The starting design is a nanobody that sits against a largely helical face of a phosphopantetheine binding protein from Anaerobacterium chartisolvens. All structures and binding outcomes here are computed predictions, not measurements.

Target: MEIDYVRTVIKQLILKKAECPEFKDDIDLFSTGLNLNSIQYIELVVEIETKFGIKFDNKDLLIDAFNNVGELVRYVFSKVELKHKQE

Starting nanobody: QVQLQESGGGLEQPGGSLRLSCATSGVTGEILAMGWYRQAPGKQRELVATFLSFGGKDYADFVEGRFTISRDNAKNTVYLQMNGLRPEDTAVYYCHAILRGSGGYGYENYWGQGTQVTVSS

The two are predicted to dock like this:
Amino acid sequence: MEIDYVRTVIKQLILKKAECPEFKDDIDLFSTGLNLNSIQYIELVVEIETKFGIKFDNKDLLIDAFNNVGELVRYVFSKVELKHKQE
Amino acid sequence: QVQLQESGGGLEQPGGSLRLSCATSGVTGEILAMGWYRQAPGKQRELVATFLSFGGKDYADFVEGRFTISRDNAKNTVYLQMNGLRPEDTAVYYCHAILRGSGGYGYENYWGQGTQVTVSS
């Protein structure tokens, strides 16, 4: 699974919650960028878990775990790669 | 079955205080978040405060430091302490919870019946 695919899926999930139609990977998830609230954030995380069959570590469920979309994408990609190695 | 039961609403004067409570029952899965929303006449329901189970609190800008969300883990109860009440805080306040879905994936939303808060003008 390629990181570009992971990015595309994550951006699609974000667009269902945020009103920003286009954004770069360095955009902040919260008030200075996509303006997600904590409820939208936890919903996004759980939707990502479902789409990729992965689980976030508990510490990364915190609202400030990721500085931008790019960090989130790389985190998810690393979890997907780890899942594939265990299979 | 999951149930959320609000209490503590009522009539107050400007500058007054109320404490809302939300008790949960029938929870067999992981609670991801709990919080409070409100809906004033003619307005859409809006987030007031939320508490993430793994840490963190979030407040709407209009709260302006007047409200505090907290929980009692021993009682599975979430509170909203409302100080400095204003007439514009008049609304029905709803308890909200997000639970992780069965099987460990997905999520489900649960809502209480609502409790009326009225602040006289």

Numbering runs sequentially along each chain, not by an antibody scheme. The nanobody's Leu32, Thr50, Leu52, His96 and Ile98 gather around target Ile39 and Ile42. In the CDR2 loop, Asp58 hydrogen-bonds to target Ser38, while CDR3 lays Tyr105 and Tyr107 along the target from Glu43 to Lys55. This design is the current lead until a mutant outranks it, and only then are mutations carried forward.

How does Leu32→Tyr fare alongside Gly104→Leu?

Result: The mutant ranks far worse. Leu32 in CDR1 rests on target Ile42, and Gly104 makes a backbone hydrogen bond to target Lys55. The larger replacements may crowd the interface, but no reliable pose emerges to show this.

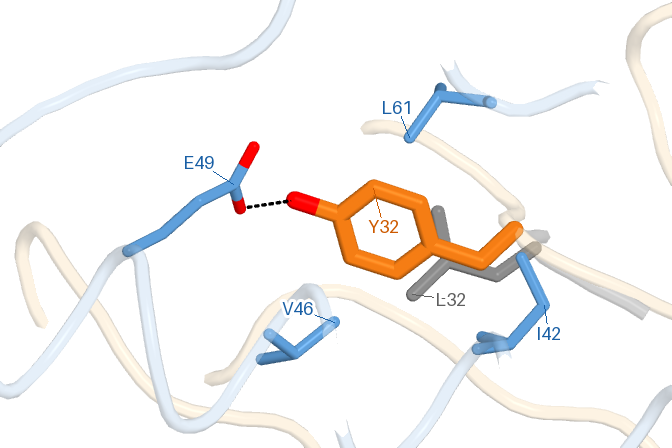
Leu32→Tyr, with the old side chain gray, the new one orange, and target Ile42, Val46, Glu49 and Leu61 blue. Dashes in these pictures mark polar contacts in a single prediction; the discussion ignores those that don't recur across predictions.

What does Tyr105→Trp do?

Result: It ranks better and becomes the current lead. Tryptophan gives up a hydrogen bond to the target's Gly53 backbone, but still covers target Glu49, Thr50, Gly53 and Lys55 and adds Ile54. The nanobody's Leu52 also reaches target Ile63. Broader packing may explain the gain.

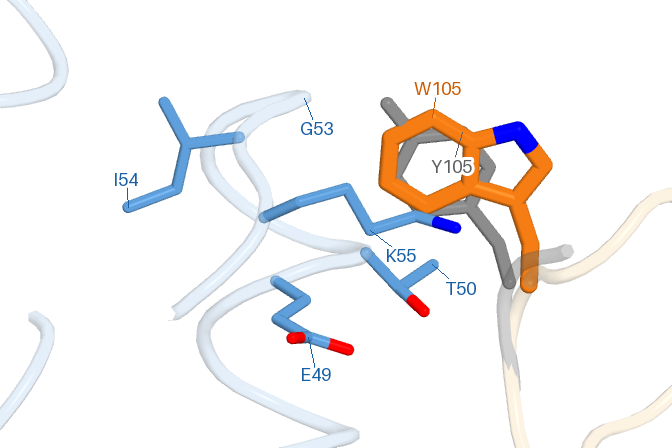
Tyr105→Trp beside target Glu49, Thr50, Gly53, Ile54 and Lys55.

What follows from Phe54→His with Asn109→His?

Result: The pair ranks better, and both join the current lead. His54 keeps phenylalanine's contacts with target Asn58 and Leu61. His109 hydrogen-bonds to target Glu43, which asparagine only grazed. A donor suits that carboxylate, though neither mutation is tested alone.

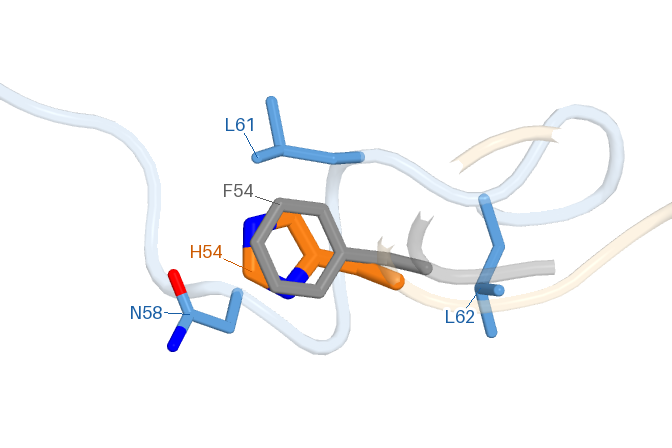
Phe54→His near target Asn58, Leu61 and Leu62.

Where do Ile98→Pro and Gly106→Ser leave the design?

Result: It ranks far worse. In the current lead, Ile98 touches target Ile39 and Ile42, and the Gly106 backbone bonds to target Thr50. The mutant cannot be placed with confidence, perhaps because proline restricts the backbone and distorts CDR3.

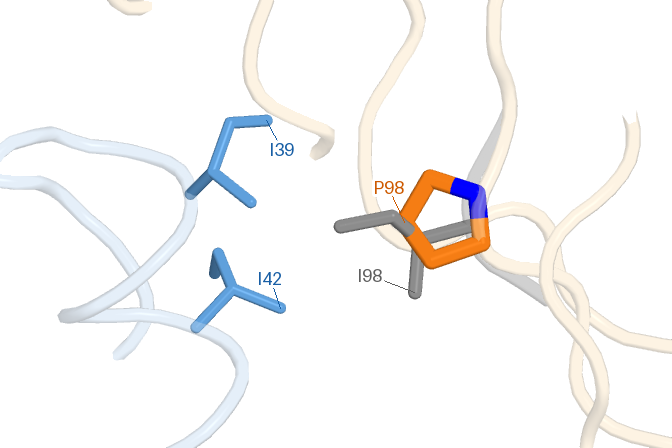
Ile98→Pro, overlaid on the earlier design's pose, with target Ile39 and Ile42.

What about Gly103→Ser with Trp105→Tyr?

Result: The ranking is about the same, so the current lead stays. Neither residue at 103 holds a target contact. Tyr105 regains the bond to target Gly53 and loses target Ile54, suggesting that tryptophan's advantage depends on the surrounding sequence.

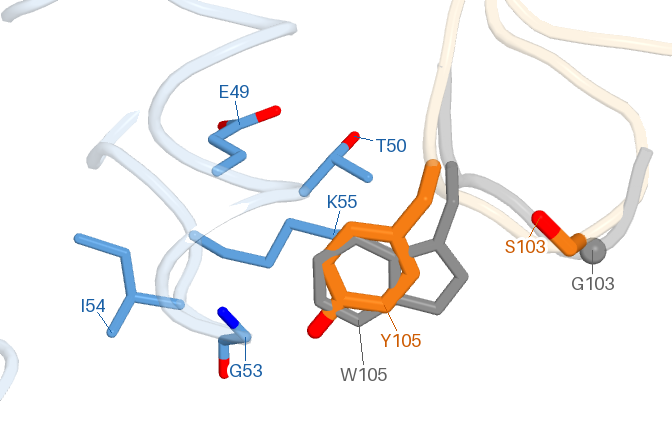
Trp105→Tyr and Gly103→Ser, with target Glu49, Gly53, Ile54 and Lys55.

How do His54→Leu and Trp105→Phe compare with the current lead?

Result: Together they rank far worse. Leu54 still meets target Asn58 and Leu61, while Phe105 has neither tryptophan's contact with target Ile54 nor tyrosine's hydrogen bond. These modest differences do not fully explain so large a drop.

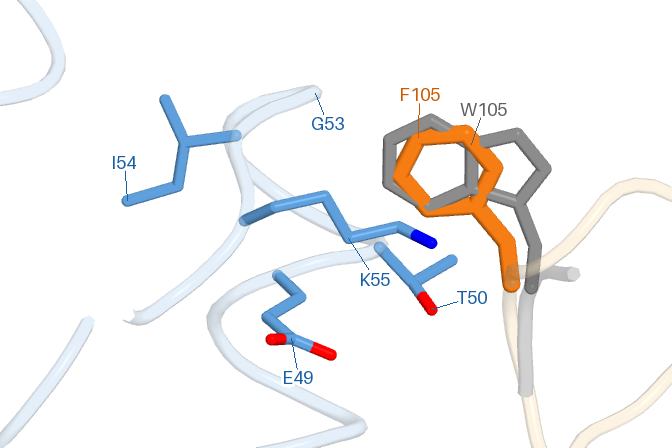
Trp105→Phe beside target Glu49, Thr50, Gly53, Ile54 and Lys55.

What happens with His96→Glu and Gly104→Tyr?

Result: This mutant ranks worse. Tyr104 keeps the backbone bond to target Lys55 and adds packing there. However, Glu96 only brushes target Ile39, which framework Leu47 also stops touching. A carboxylate is probably a poor neighbor for that hydrophobic side chain.

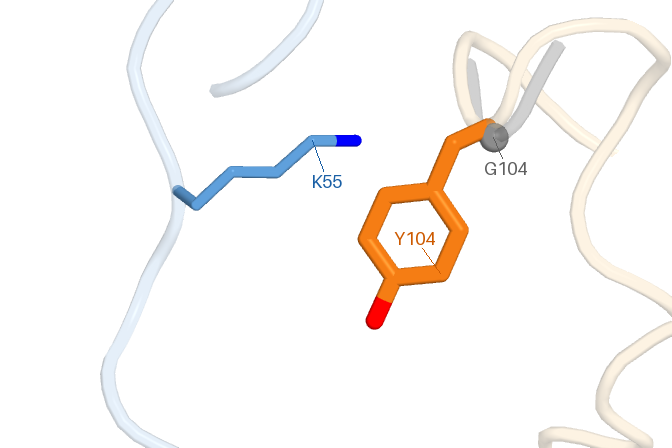
Gly104→Tyr next to target Lys55.

How does Ser53→Val perform?

Result: It ranks about level and is not kept. Neither side chain at this CDR2 position steadily engages the target, and Leu47 loses its contact with target Asn37 at no evident cost.

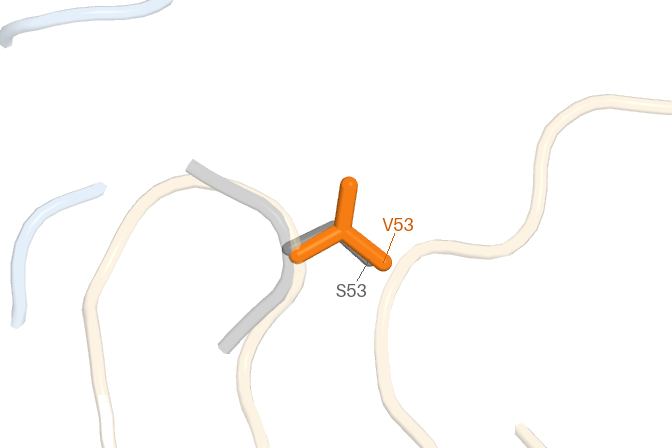
Ser53→Val, with no target residue near enough to draw.

What comes of Leu52→Tyr plus Gly106→Thr?

Result: The rank hardly moves, and the current lead stands. Tyr52 leaves target Ser38, keeps Ile42 and spreads over Leu61, Leu62 and Ile63, bonding to the last one's backbone. Thr106 forfeits glycine's bond to target Thr50, and other contacts with target Ile39 and Leu61 lapse. Gains and losses plausibly cancel.

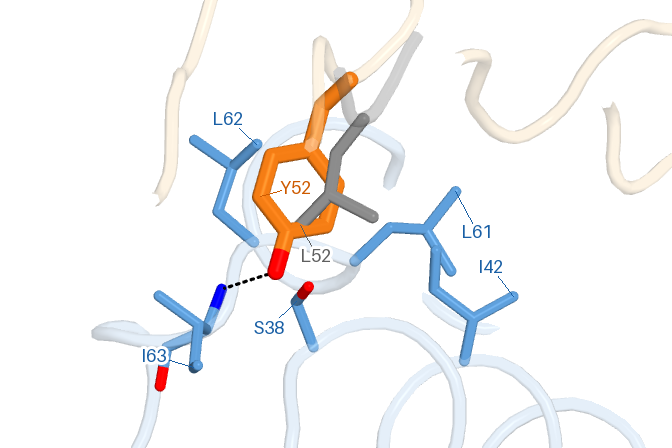
Leu52→Tyr among target Ser38, Ile42, Leu61, Leu62 and Ile63.

What is the effect of Tyr107→Ala?

Result: Alanine ranks worse. Tyrosine lies across target Glu43, Val46 and Glu47 and hydrogen-bonds to Glu47, whereas alanine reaches only Val46. The neighboring Gly106 also loses its backbone bond, so the ring may help position the loop.

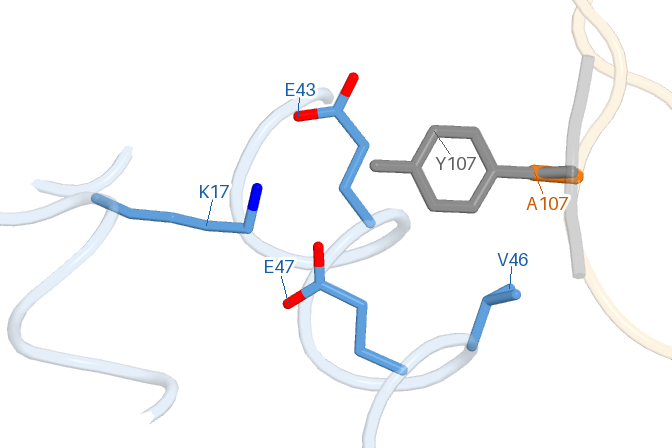
Tyr107→Ala facing target Lys17, Glu43, Val46 and Glu47.

How do Gly56→Gln and Arg100→Ala fare?

Result: They rank worse. Unlike glycine, Gln56 contacts target Leu62 and Ile63 and bonds to the latter's backbone. But Ala100 loses arginine's salt bridge to target Glu49, and Leu52 slips off target Ser38. The bridge seems valuable even though it puts arginine near the target's positive Lys55.

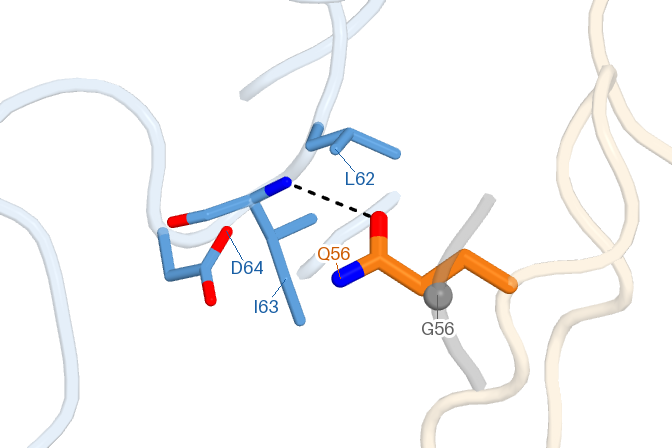
Gly56→Gln near target Leu62, Ile63 and Asp64.

And Arg100→Trp on its own?

Result: It ranks far worse, with no dependable pose. Tryptophan cannot form the salt bridge to target Glu49. Since the alanine mutant still docks without that bridge, the ring's bulk may be an added problem.

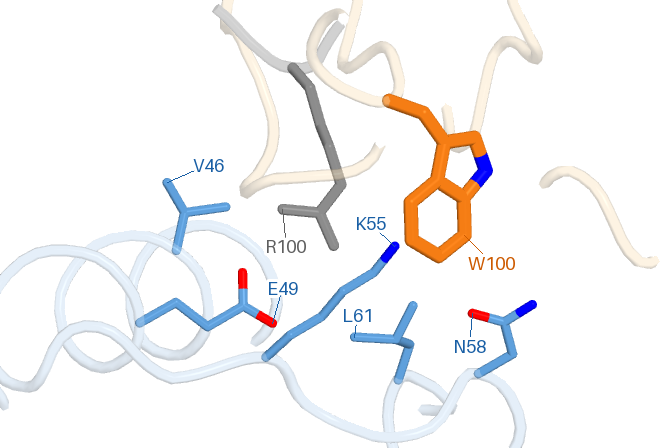
Arg100→Trp with target Val46, Glu49, Lys55, Asn58 and Leu61.

Where does Leu52→Phe with Tyr107→Ile land?

Result: The combination ranks far worse. Phe52 adds target Ile63 to leucine's contacts, but Ile107 loses both packing and hydrogen bonding with target Glu47. The nanobody's Leu32, His54 and Gly106 each lose a contact too, suggesting a wider disturbance of the fit.

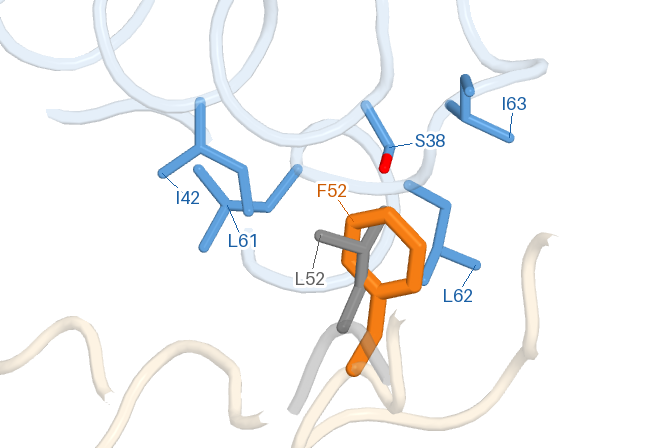
Leu52→Phe among target Ser38, Ile42, Leu61, Leu62 and Ile63.

What if Ser53→Val comes with Ile98→Leu?

Result: This mutant ranks better and takes over as the current lead. Val53 now rests against target Leu61, while Leu98 keeps target Ile42 and releases Ile39. Valine alone made little difference, so the gain probably needs Leu98, by itself or in partnership.

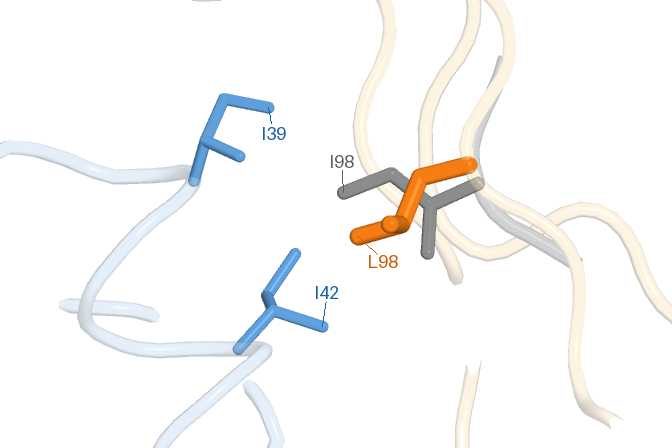
Ile98→Leu beside target Ile39 and Ile42.

What does Asp58→Asn change?

Result: The design ranks worse. Asparagine still touches target Ser38 but no longer hydrogen-bonds to it, and Val53 leaves target Leu61. The nanobody's Thr50 picks up a bond to that serine, yet aspartate's charged acceptor appears to be the better partner.

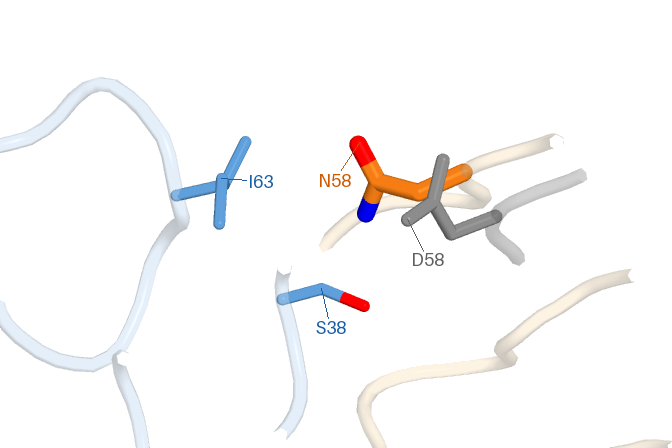
Asp58→Asn near target Ser38 and Ile63.

How does His54→Ser do together with Trp105→Val?

Result: It ranks worse. Ser54 touches target Leu61 and Leu62 but lacks the hydrogen bond that histidine now makes to target Asn58. Val105 only skims target Thr50, probably being too small for the surface tryptophan covers.

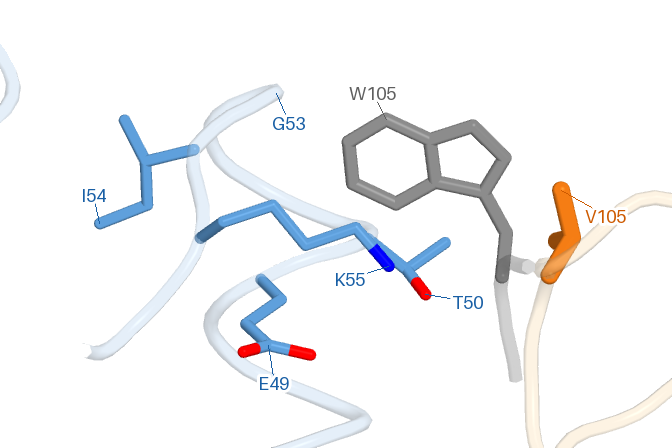
Trp105→Val beside target Glu49, Thr50, Gly53, Ile54 and Lys55.

What results from Leu98→Arg and Gly104→Met?

Result: The pair ranks far worse and yields no trustworthy pose. Arginine brings charge where leucine meets target Ile42, and methionine replaces the flexible glycine bonded to target Lys55. Either could be responsible.

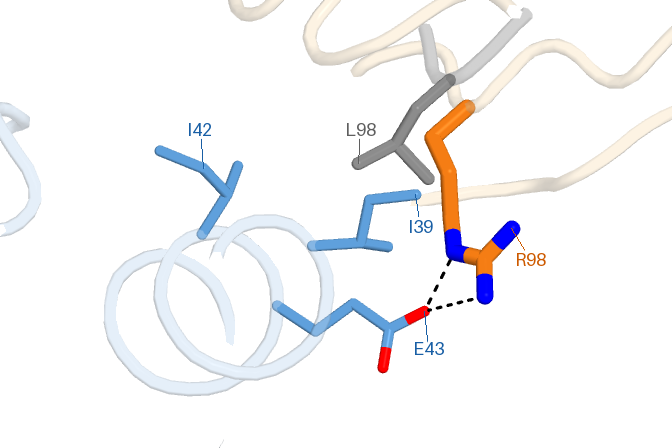
Leu98→Arg near target Ile39, Ile42 and Glu43.

The best design overall carries Ser53→Val, Phe54→His, Ile98→Leu, Tyr105→Trp and Asn109→His. It ranks far better than the start, and its interface is predicted with confidence.

Final nanobody: QVQLQESGGGLEQPGGSLRLSCATSGVTGEILAMGWYRQAPGKQRELVATFLVHGGKDYADFVEGRFTISRDNAKNTVYLQMNGLRPEDTAVYYCHALLRGSGGWGYEHYWGQGTQVTVSS

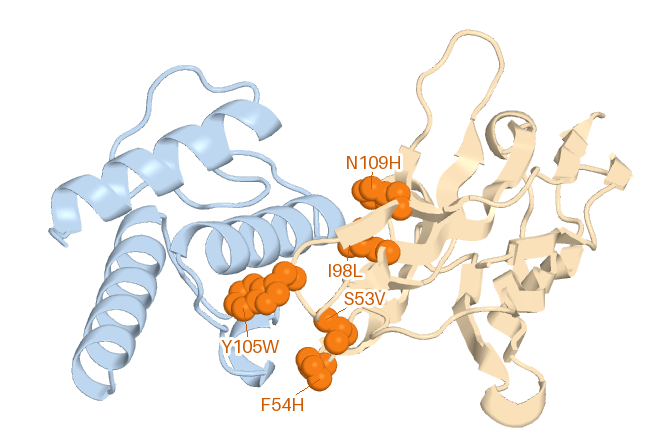
The final complex, with the target pale blue, the nanobody pale orange and side chains that differ from the start as orange spheres.

Against this target, the predictions favor moderately sized hydrophobic side chains over its nonpolar patches: leucines at 32, 52 and 98 on target Ile42, Leu47 alongside Thr50 on target Ile39, and Val53 on target Leu61. In CDR3 they favor large aromatics, with tryptophan at 105 (tyrosine is competitive in one setting) and tyrosine at 107 reaching target Glu47.

The preferred polar partners are Asp58 for target Ser38, Arg100 for target Glu49, His54 for target Asn58 and His109 for target Glu43, the histidines having been introduced only together. Glycines at 104 and 106 supply backbone hydrogen bonds.

Single mutations argue against shrinking Tyr107, neutralizing Asp58 or putting tryptophan at 100. Paired mutations warn, less decisively, against charge at 96 or 98, proline at 98, bulk at 32 or 104, and phenylalanine or valine at 105. Extra contacts around target Leu62 and Ile63 bring no predicted gain when established CDR3 interactions are lost along the way.